Mutating a minibinder against a phage SprT-like protein

The target is the SprT-like domain-containing protein from an uncultured Caudovirales phage.

Target sequence: MHIKTSGKPDKVPLKLCKEAVKFYGRKLLKEKLYHKISVTLYFEEFDKRDKNIAYCEWEYDNDRSKNFIIAVNKRLNKKQTLLSLAHEMVHLKQYATGELKDYLVKPNKSRWKGEIHNLDEIDYWDHPWEIEAHGREPGLYYRFVMMLKEQNLNAQRRKNSRM

Starting binder: DVTVIFRRMSMDDLERALDGLVAYVRSRGDKDPEIAELVRALAKLLASPPSSNPYERRRKHRQLIRLGRALIRAMSR

Predicted complex (target, then binder):
């Protein structure tokens, strides 16, 4: 996975965000597809009414794009940032695999696993792709945090063994 | 990049700019089927009622940016 960045989060190291995106990508994508993906992470200020959201976008000219944009509010705290990145990486997986497709000129339509859904008739919380993204997000975040804790414990053990 | 410009606008400013774009394209009388379809889709989305759901506002914002970029790209060919 190739990662570019624009802007910088206020409350979390940029390097940690990039590590999280790589970790989430390795959990969500088969190895071959993972190495084909390019992501641009945008950290920017959002409208105060929408401060707790992020979004994933694919480039218009390709239905199974390998090029994505993830935008996250730069003002989010560390936990919110890493959770938002997990959520949007699930959407990236859905688009990259073709499980999810948007229709540019029919913005009220989405195809999920081959079935067309009319978004005018379905509440956001009942969208199957959002149910998956919200459902996977906490587990992806938890696994990333546990990996970081294990790395810190291993580093401490190595220090102690050299004493 | 027009995507970066649109993304940094408030929703109100973006909608105002895109309303102007739709009006401009319609005044040209362009008969290109792709441009006509994009204008129709963009105009329909712009007319949709405001939502109190922040996730629905995010979706509308994202789709407005995509349609605006696509329309500008189509006009430049």

Every structure and change in binding described here is a computed prediction, not a measurement.

1. The first variant changes binder tyrosine 55 to histidine and arginine 58 to methionine, both in helix 4. The tyrosine touches target Tyr124, Trp125 and His134; the arginine lies along target Ile53, Ala54 and Tyr55 and pairs with Glu88. Predicted binding is improved, and this becomes the parent. The histidine keeps target Tyr124, while the methionine settles against target Phe46, Ile53 and Tyr55. That greasy patch may prefer an uncharged chain, though either mutation could be responsible.

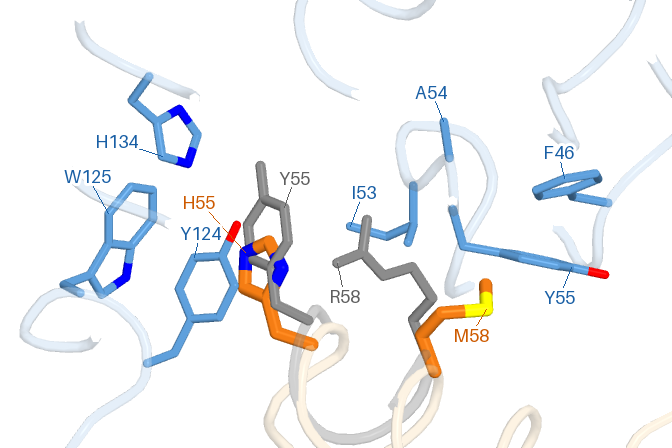
Tyrosine 55 to histidine and arginine 58 to methionine, with old side chains gray, new ones orange, and target residues including Phe46, Ile53 and Tyr124 blue. Each close-up shows one of several predicted models, with close polar atoms joined by dashes; the description keeps to bonds found in a majority of the models.

2. Glutamate 37 to tyrosine in helix 3 and leucine 67 to valine in helix 4 replace residues touching target Val105 and Leu104, respectively. Predicted binding is greatly reduced. The tyrosine only grazes Val105, the valine moves onto it, and binder Leu38 and Ala41 lose their contacts, suggesting a poorer fit around this target loop.

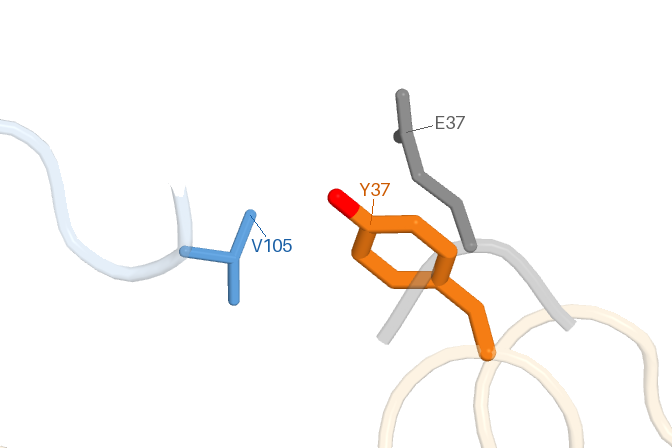
Glutamate 37 to tyrosine, beside target Val105.

3. Glutamate 37 to phenylalanine, alone, alters the same contact with target Val105. The result is reduced predicted binding. The ring reaches Val105, but binder Leu38 and Ala41 again come away from the loop, perhaps held off by its bulk.

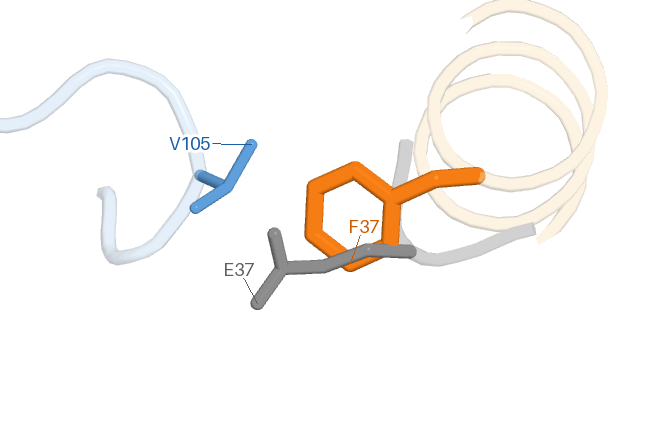
Glutamate 37 to phenylalanine, beside target Val105.

4. Valine 4 to methionine in helix 1 comes with arginine 66 to phenylalanine in helix 4. The valine brushes target Tyr42; the arginine rests on target Trp58 and forms salt bridges with Glu57 and Asp102. Predicted binding is reduced. The binder shifts, with the methionine against target Tyr42 and the phenylalanine against Glu57 and Tyr60. This packing probably cannot repay the lost charge pairing.

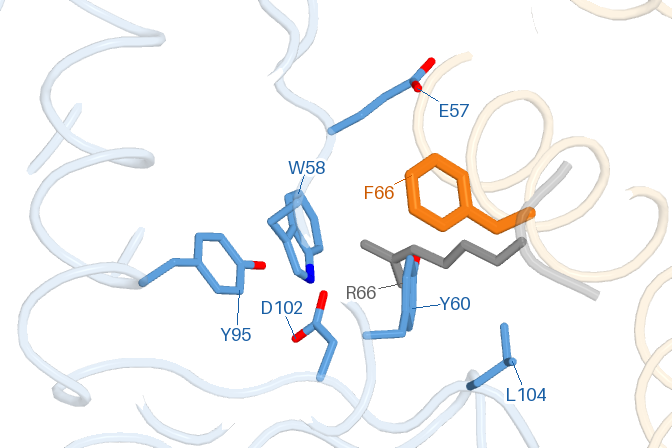
Arginine 66 to phenylalanine, with target Glu57, Trp58, Tyr60 and Asp102.

5. Next come alanine 41 to glycine in helix 3 and arginine 57 to glutamine in helix 4. The alanine touches target Val105, while the arginine pairs with target Asp50 and hydrogen-bonds to the Arg49 backbone. Together they reduce predicted binding. Neither replacement keeps a steady contact, and glycine may also loosen its helix.

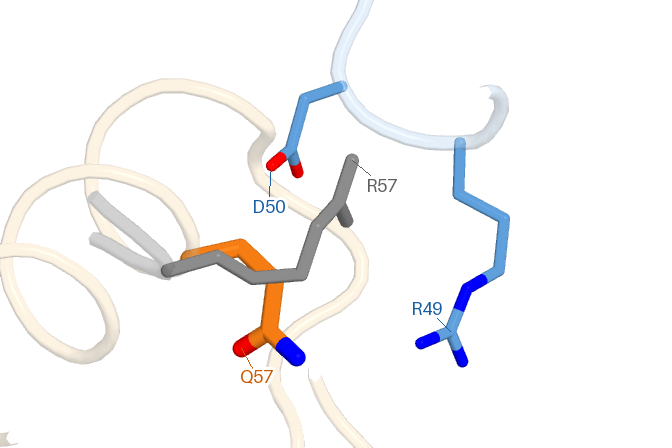
Arginine 57 to glutamine, with target Arg49 and Asp50.

6. Arginine 7 to aspartate changes a helix 1 residue touching target Ile69, and methionine 58 to tyrosine changes the one against target Phe46, Ile53 and Tyr55. Predicted binding is sharply reduced. The binder cannot be placed reliably, so there are no new contacts to explain the loss.

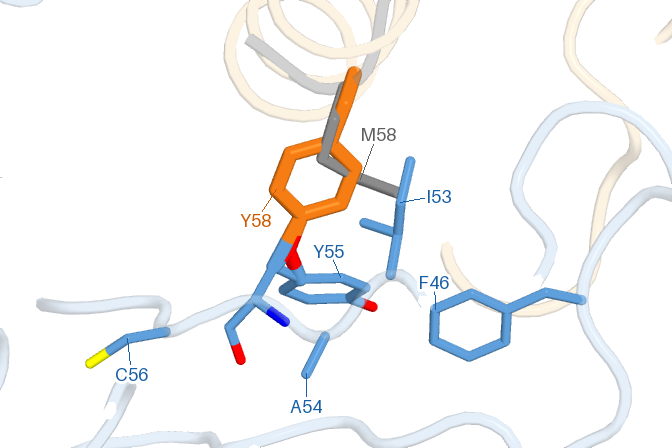
Methionine 58 to tyrosine, with target Phe46, Ile53 and Tyr55.

7. Leucine 38 to isoleucine in helix 3 accompanies histidine 61 to lysine in helix 4. The leucine rests on target Leu104, and the histidine skims target Tyr55. Predicted binding is improved, so both mutations join the parent. The isoleucine only brushes target Val105 and the lysine has no steady partner, leaving the gain unexplained by contacts.

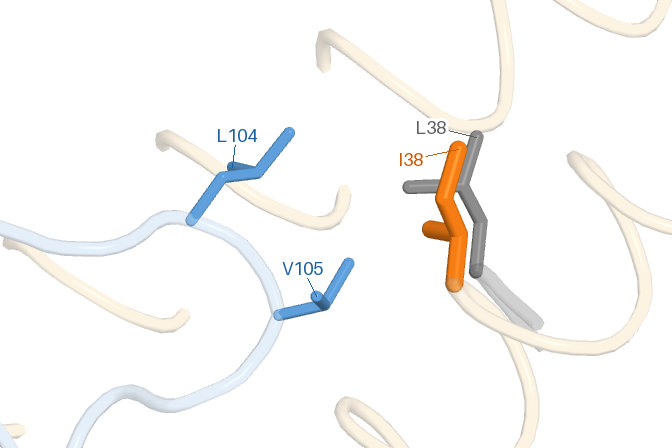
Leucine 38 to isoleucine, beside target Leu104 and Val105.

8. Arginine 62 to threonine and arginine 66 to glutamate replace two helix 4 residues that each pair with target Glu57 and Asp102. Binder Arg62 also hydrogen-bonds to target Tyr95 and the Cys56 backbone. Here predicted binding is reduced. The threonine merely touches target Glu57, and the glutamate puts a negative charge beside it, probably turning attraction into repulsion.

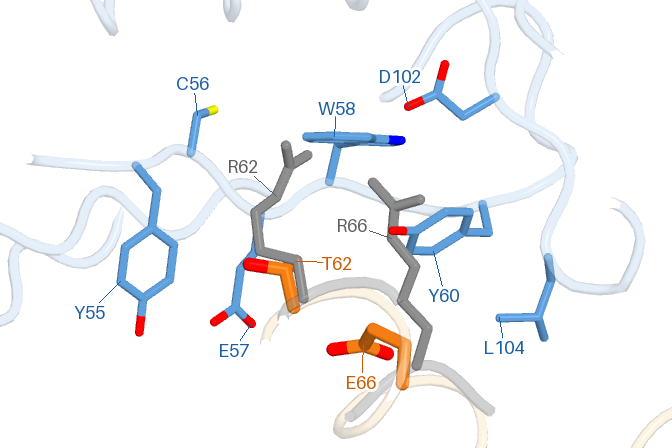
Arginine 62 to threonine and arginine 66 to glutamate, with target Glu57, Tyr60 and Asp102.

9. Methionine 58 to valine and arginine 59 to methionine alter neighbors, the first touching target Phe46, Ile53 and Tyr55, the second target Leu119. Predicted binding is reduced. In a shifted pose, the valine meets target Asp50 and Ile53, while the new methionine finds no lasting contact. Valine may be too short to reach both aromatic rings.

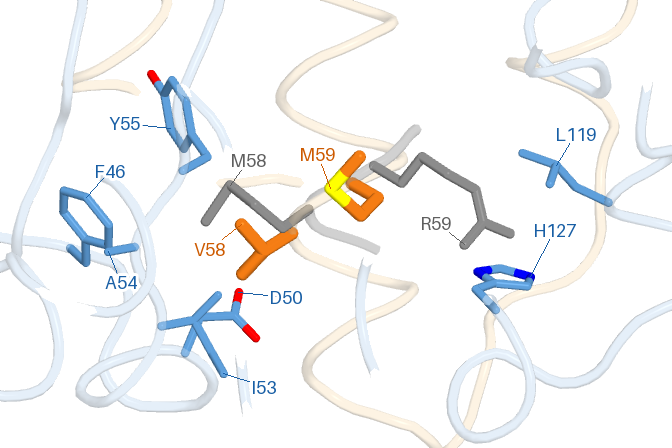
Methionine 58 to valine and arginine 59 to methionine, with target Phe46, Ile53, Tyr55 and Leu119.

10. Arginine 7 to tyrosine is combined with arginine 62 to glutamine. The first arginine touches target Tyr42 and Ile69; the second bridges target Glu57 and Asp102. Predicted binding is essentially unchanged, and the parent stays. The binder repositions, leaving the glutamine scarcely engaged, while the tyrosine lies against target Tyr55 and hydrogen-bonds to Glu57. Binder Thr3 and Val4 also reach target Ile69, so gains along helix 1 may offset the lost salt bridges.

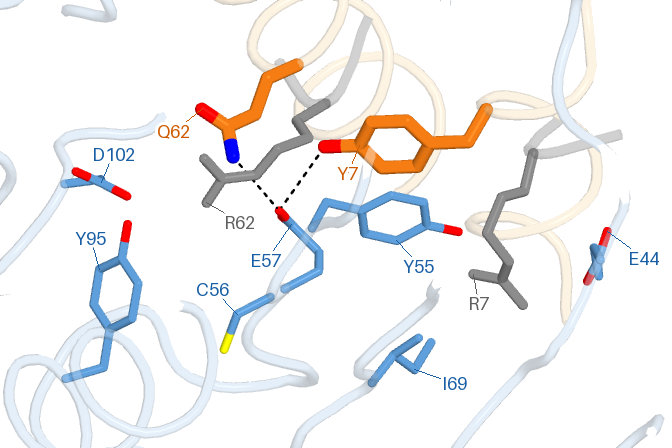
Arginine 7 to tyrosine and arginine 62 to glutamine, with target Tyr55, Glu57, Ile69 and Asp102.

11. Histidine 55 to arginine replaces a contact with target Ile53 and Tyr124, and arginine 66 to leucine replaces one with target Glu57, Trp58 and Asp102. This variant has reduced predicted binding. The pose moves: the new arginine reaches target His87 and pairs with Glu88, while the leucine touches only target Tyr60. The new salt bridge apparently does not make up for those lost.

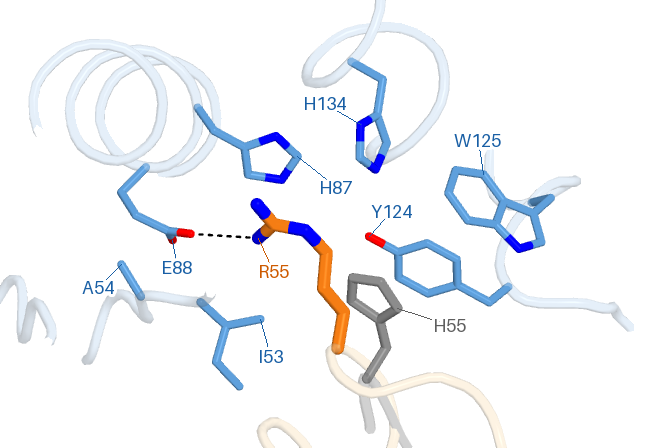
Histidine 55 to arginine, with target His87, Glu88 and Tyr124.

12. Arginine 7 to lysine, at the contact with target Tyr42 and Ile69, joins arginine 62 to glutamine, at the bridge to target Glu57 and Asp102. Predicted binding is greatly reduced. The lysine keeps the packing and pairs with target Glu57; the glutamine holds target Tyr55 and the Cys56 backbone but neither acid. Comparison with variant 10 suggests that tyrosine at position 7 compensates for losing binder Arg62 in a way lysine cannot.

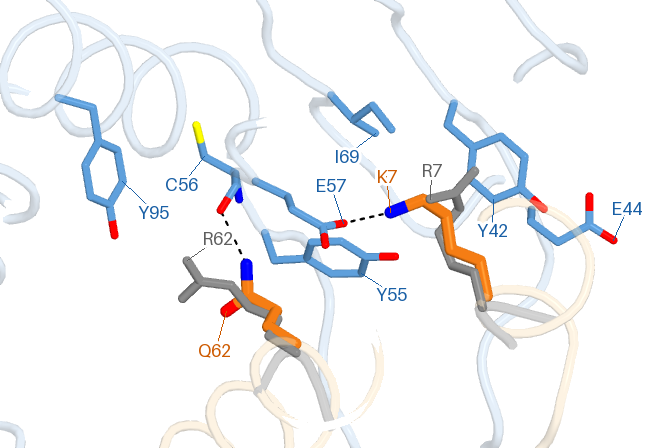
Arginine 7 to lysine and arginine 62 to glutamine, with target Tyr42, Cys56, Glu57 and Ile69.

13. Glutamate 56 to methionine changes a helix 4 residue with no steady target partner. Predicted binding is improved, making this the parent. The methionine lies against target Tyr124 and His127, where its flexible, nonpolar chain likely covers ring surfaces that the glutamate left unused.

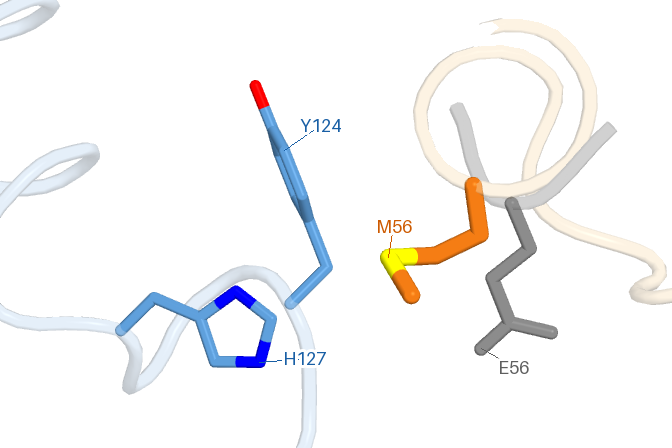
Glutamate 56 to methionine, with target Tyr124 and His127.

14. Histidine 55 to valine replaces a ring that touches target Ile53 and Tyr124 and hydrogen-bonds to the latter. Predicted binding is strongly reduced. The valine still touches Tyr124, but the hydrogen bond is gone, and both it and binder Met58 lose target Ile53. A short, branched chain seems to lack the reach and polarity needed here.

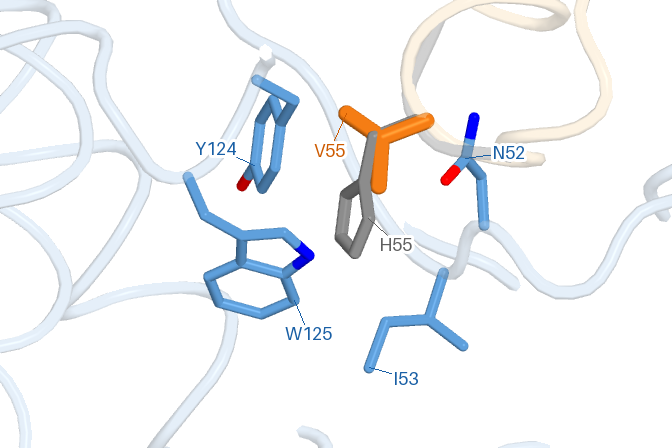
Histidine 55 to valine, with target Ile53, Tyr124 and Trp125.

15. Asparagine 53 to methionine, in a binder loop touching target Tyr124, comes with arginine 66 to tryptophan, opposite target Glu57, Trp58 and Asp102. The pair greatly reduces predicted binding. The methionine adds target Trp125, and the tryptophan touches target Tyr60 and hydrogen-bonds to Glu57. The likely costs are the missing salt bridges and binder Met58 leaving target Phe46.

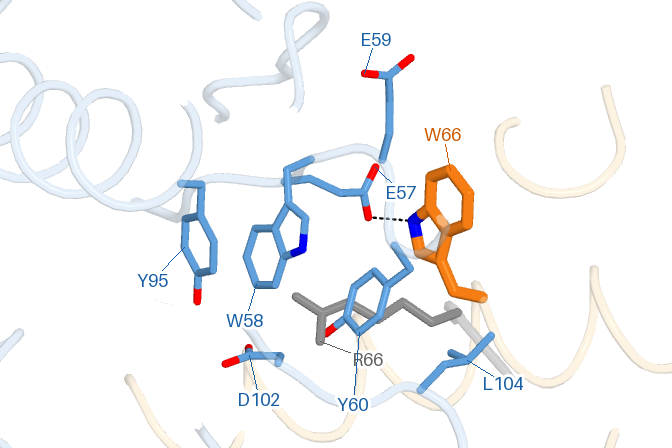
Arginine 66 to tryptophan, with target Glu57, Trp58, Tyr60 and Asp102.

16. Glutamate 37 to glutamine and, in helix 4, alanine 70 to valine change residues touching target Val105 and Leu104, respectively. Predicted binding is much reduced. Both contacts survive, but binder Arg62 loses its hydrogen bonds to target Cys56 and Tyr95. The larger valine might nudge helix 4, although the lost charge at position 37 could also matter.

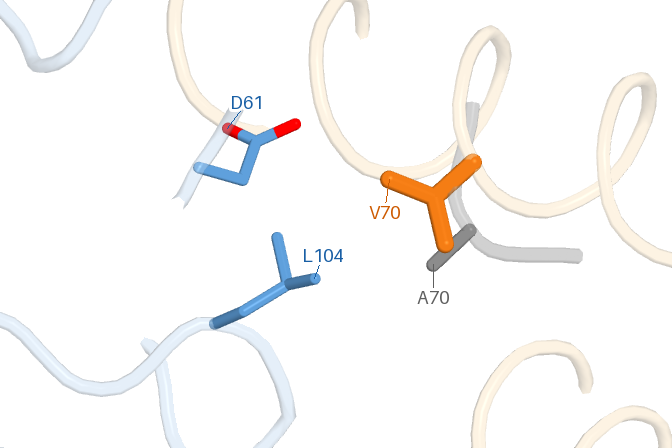
Alanine 70 to valine, with target Asp61 and Leu104.

17. Arginine 7 to tyrosine is paired with alanine 41 to serine. The arginine touches target Tyr42 and Tyr55, and the alanine target Val105. Predicted binding is reduced. The tyrosine keeps only target Tyr55, while the serine retains Val105 and hydrogen-bonds to its backbone. The contacts give no clear cause, though a hydroxyl may be costly to bury there.

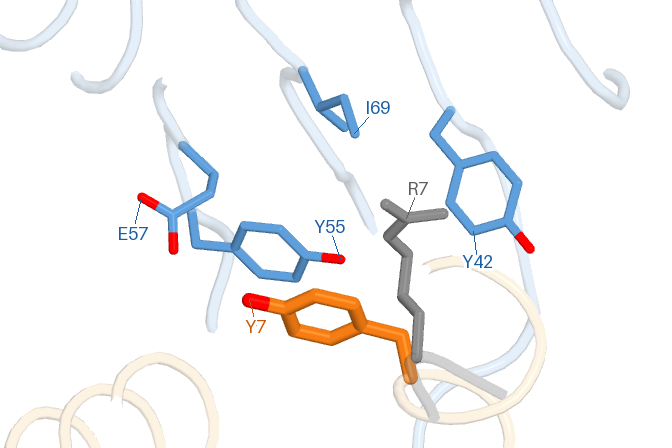
Arginine 7 to tyrosine, with target Tyr42, Tyr55, Glu57 and Ile69.

The best design is variant 13, with predicted binding greatly improved over the start. It carries leucine 38 to isoleucine, tyrosine 55 to histidine, glutamate 56 to methionine, arginine 58 to methionine and histidine 61 to lysine.

Final binder: DVTVIFRRMSMDDLERALDGLVAYVRSRGDKDPEIAEIVRALAKLLASPPSSNPHMRMRKKRQLIRLGRALIRAMSR

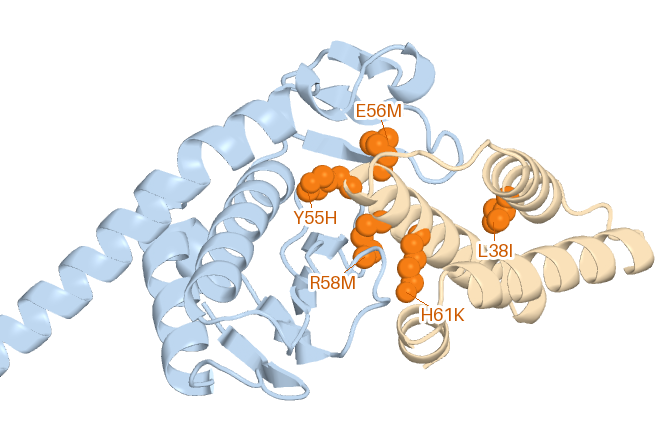
The whole final complex, with the target pale blue, the binder pale orange and side chains that differ from the start as orange spheres.

The predictions favor an interface carried by binder helix 4. At its start, they favor histidine at 55 against target Ile53 and Tyr124, methionine at 56 against target Tyr124 and His127, and methionine at 58 across target Phe46, Ile53 and Tyr55. They also favor arginines facing the target's acids: position 57 for Asp50, and 62 and 66 for Glu57 and Asp102, although none of these was mutated alone. Around target Leu104 and Val105, they favor keeping binder Glu37, Leu67 and the small Ala41 and Ala70.

The clearest things to avoid in the binder are valine at 55 and phenylalanine at 37, each of which reduces predicted binding by itself. Paired mutations also argue against valine or tyrosine at 58, aspartate at 7, and hydrophobic or acidic replacements for Arg66.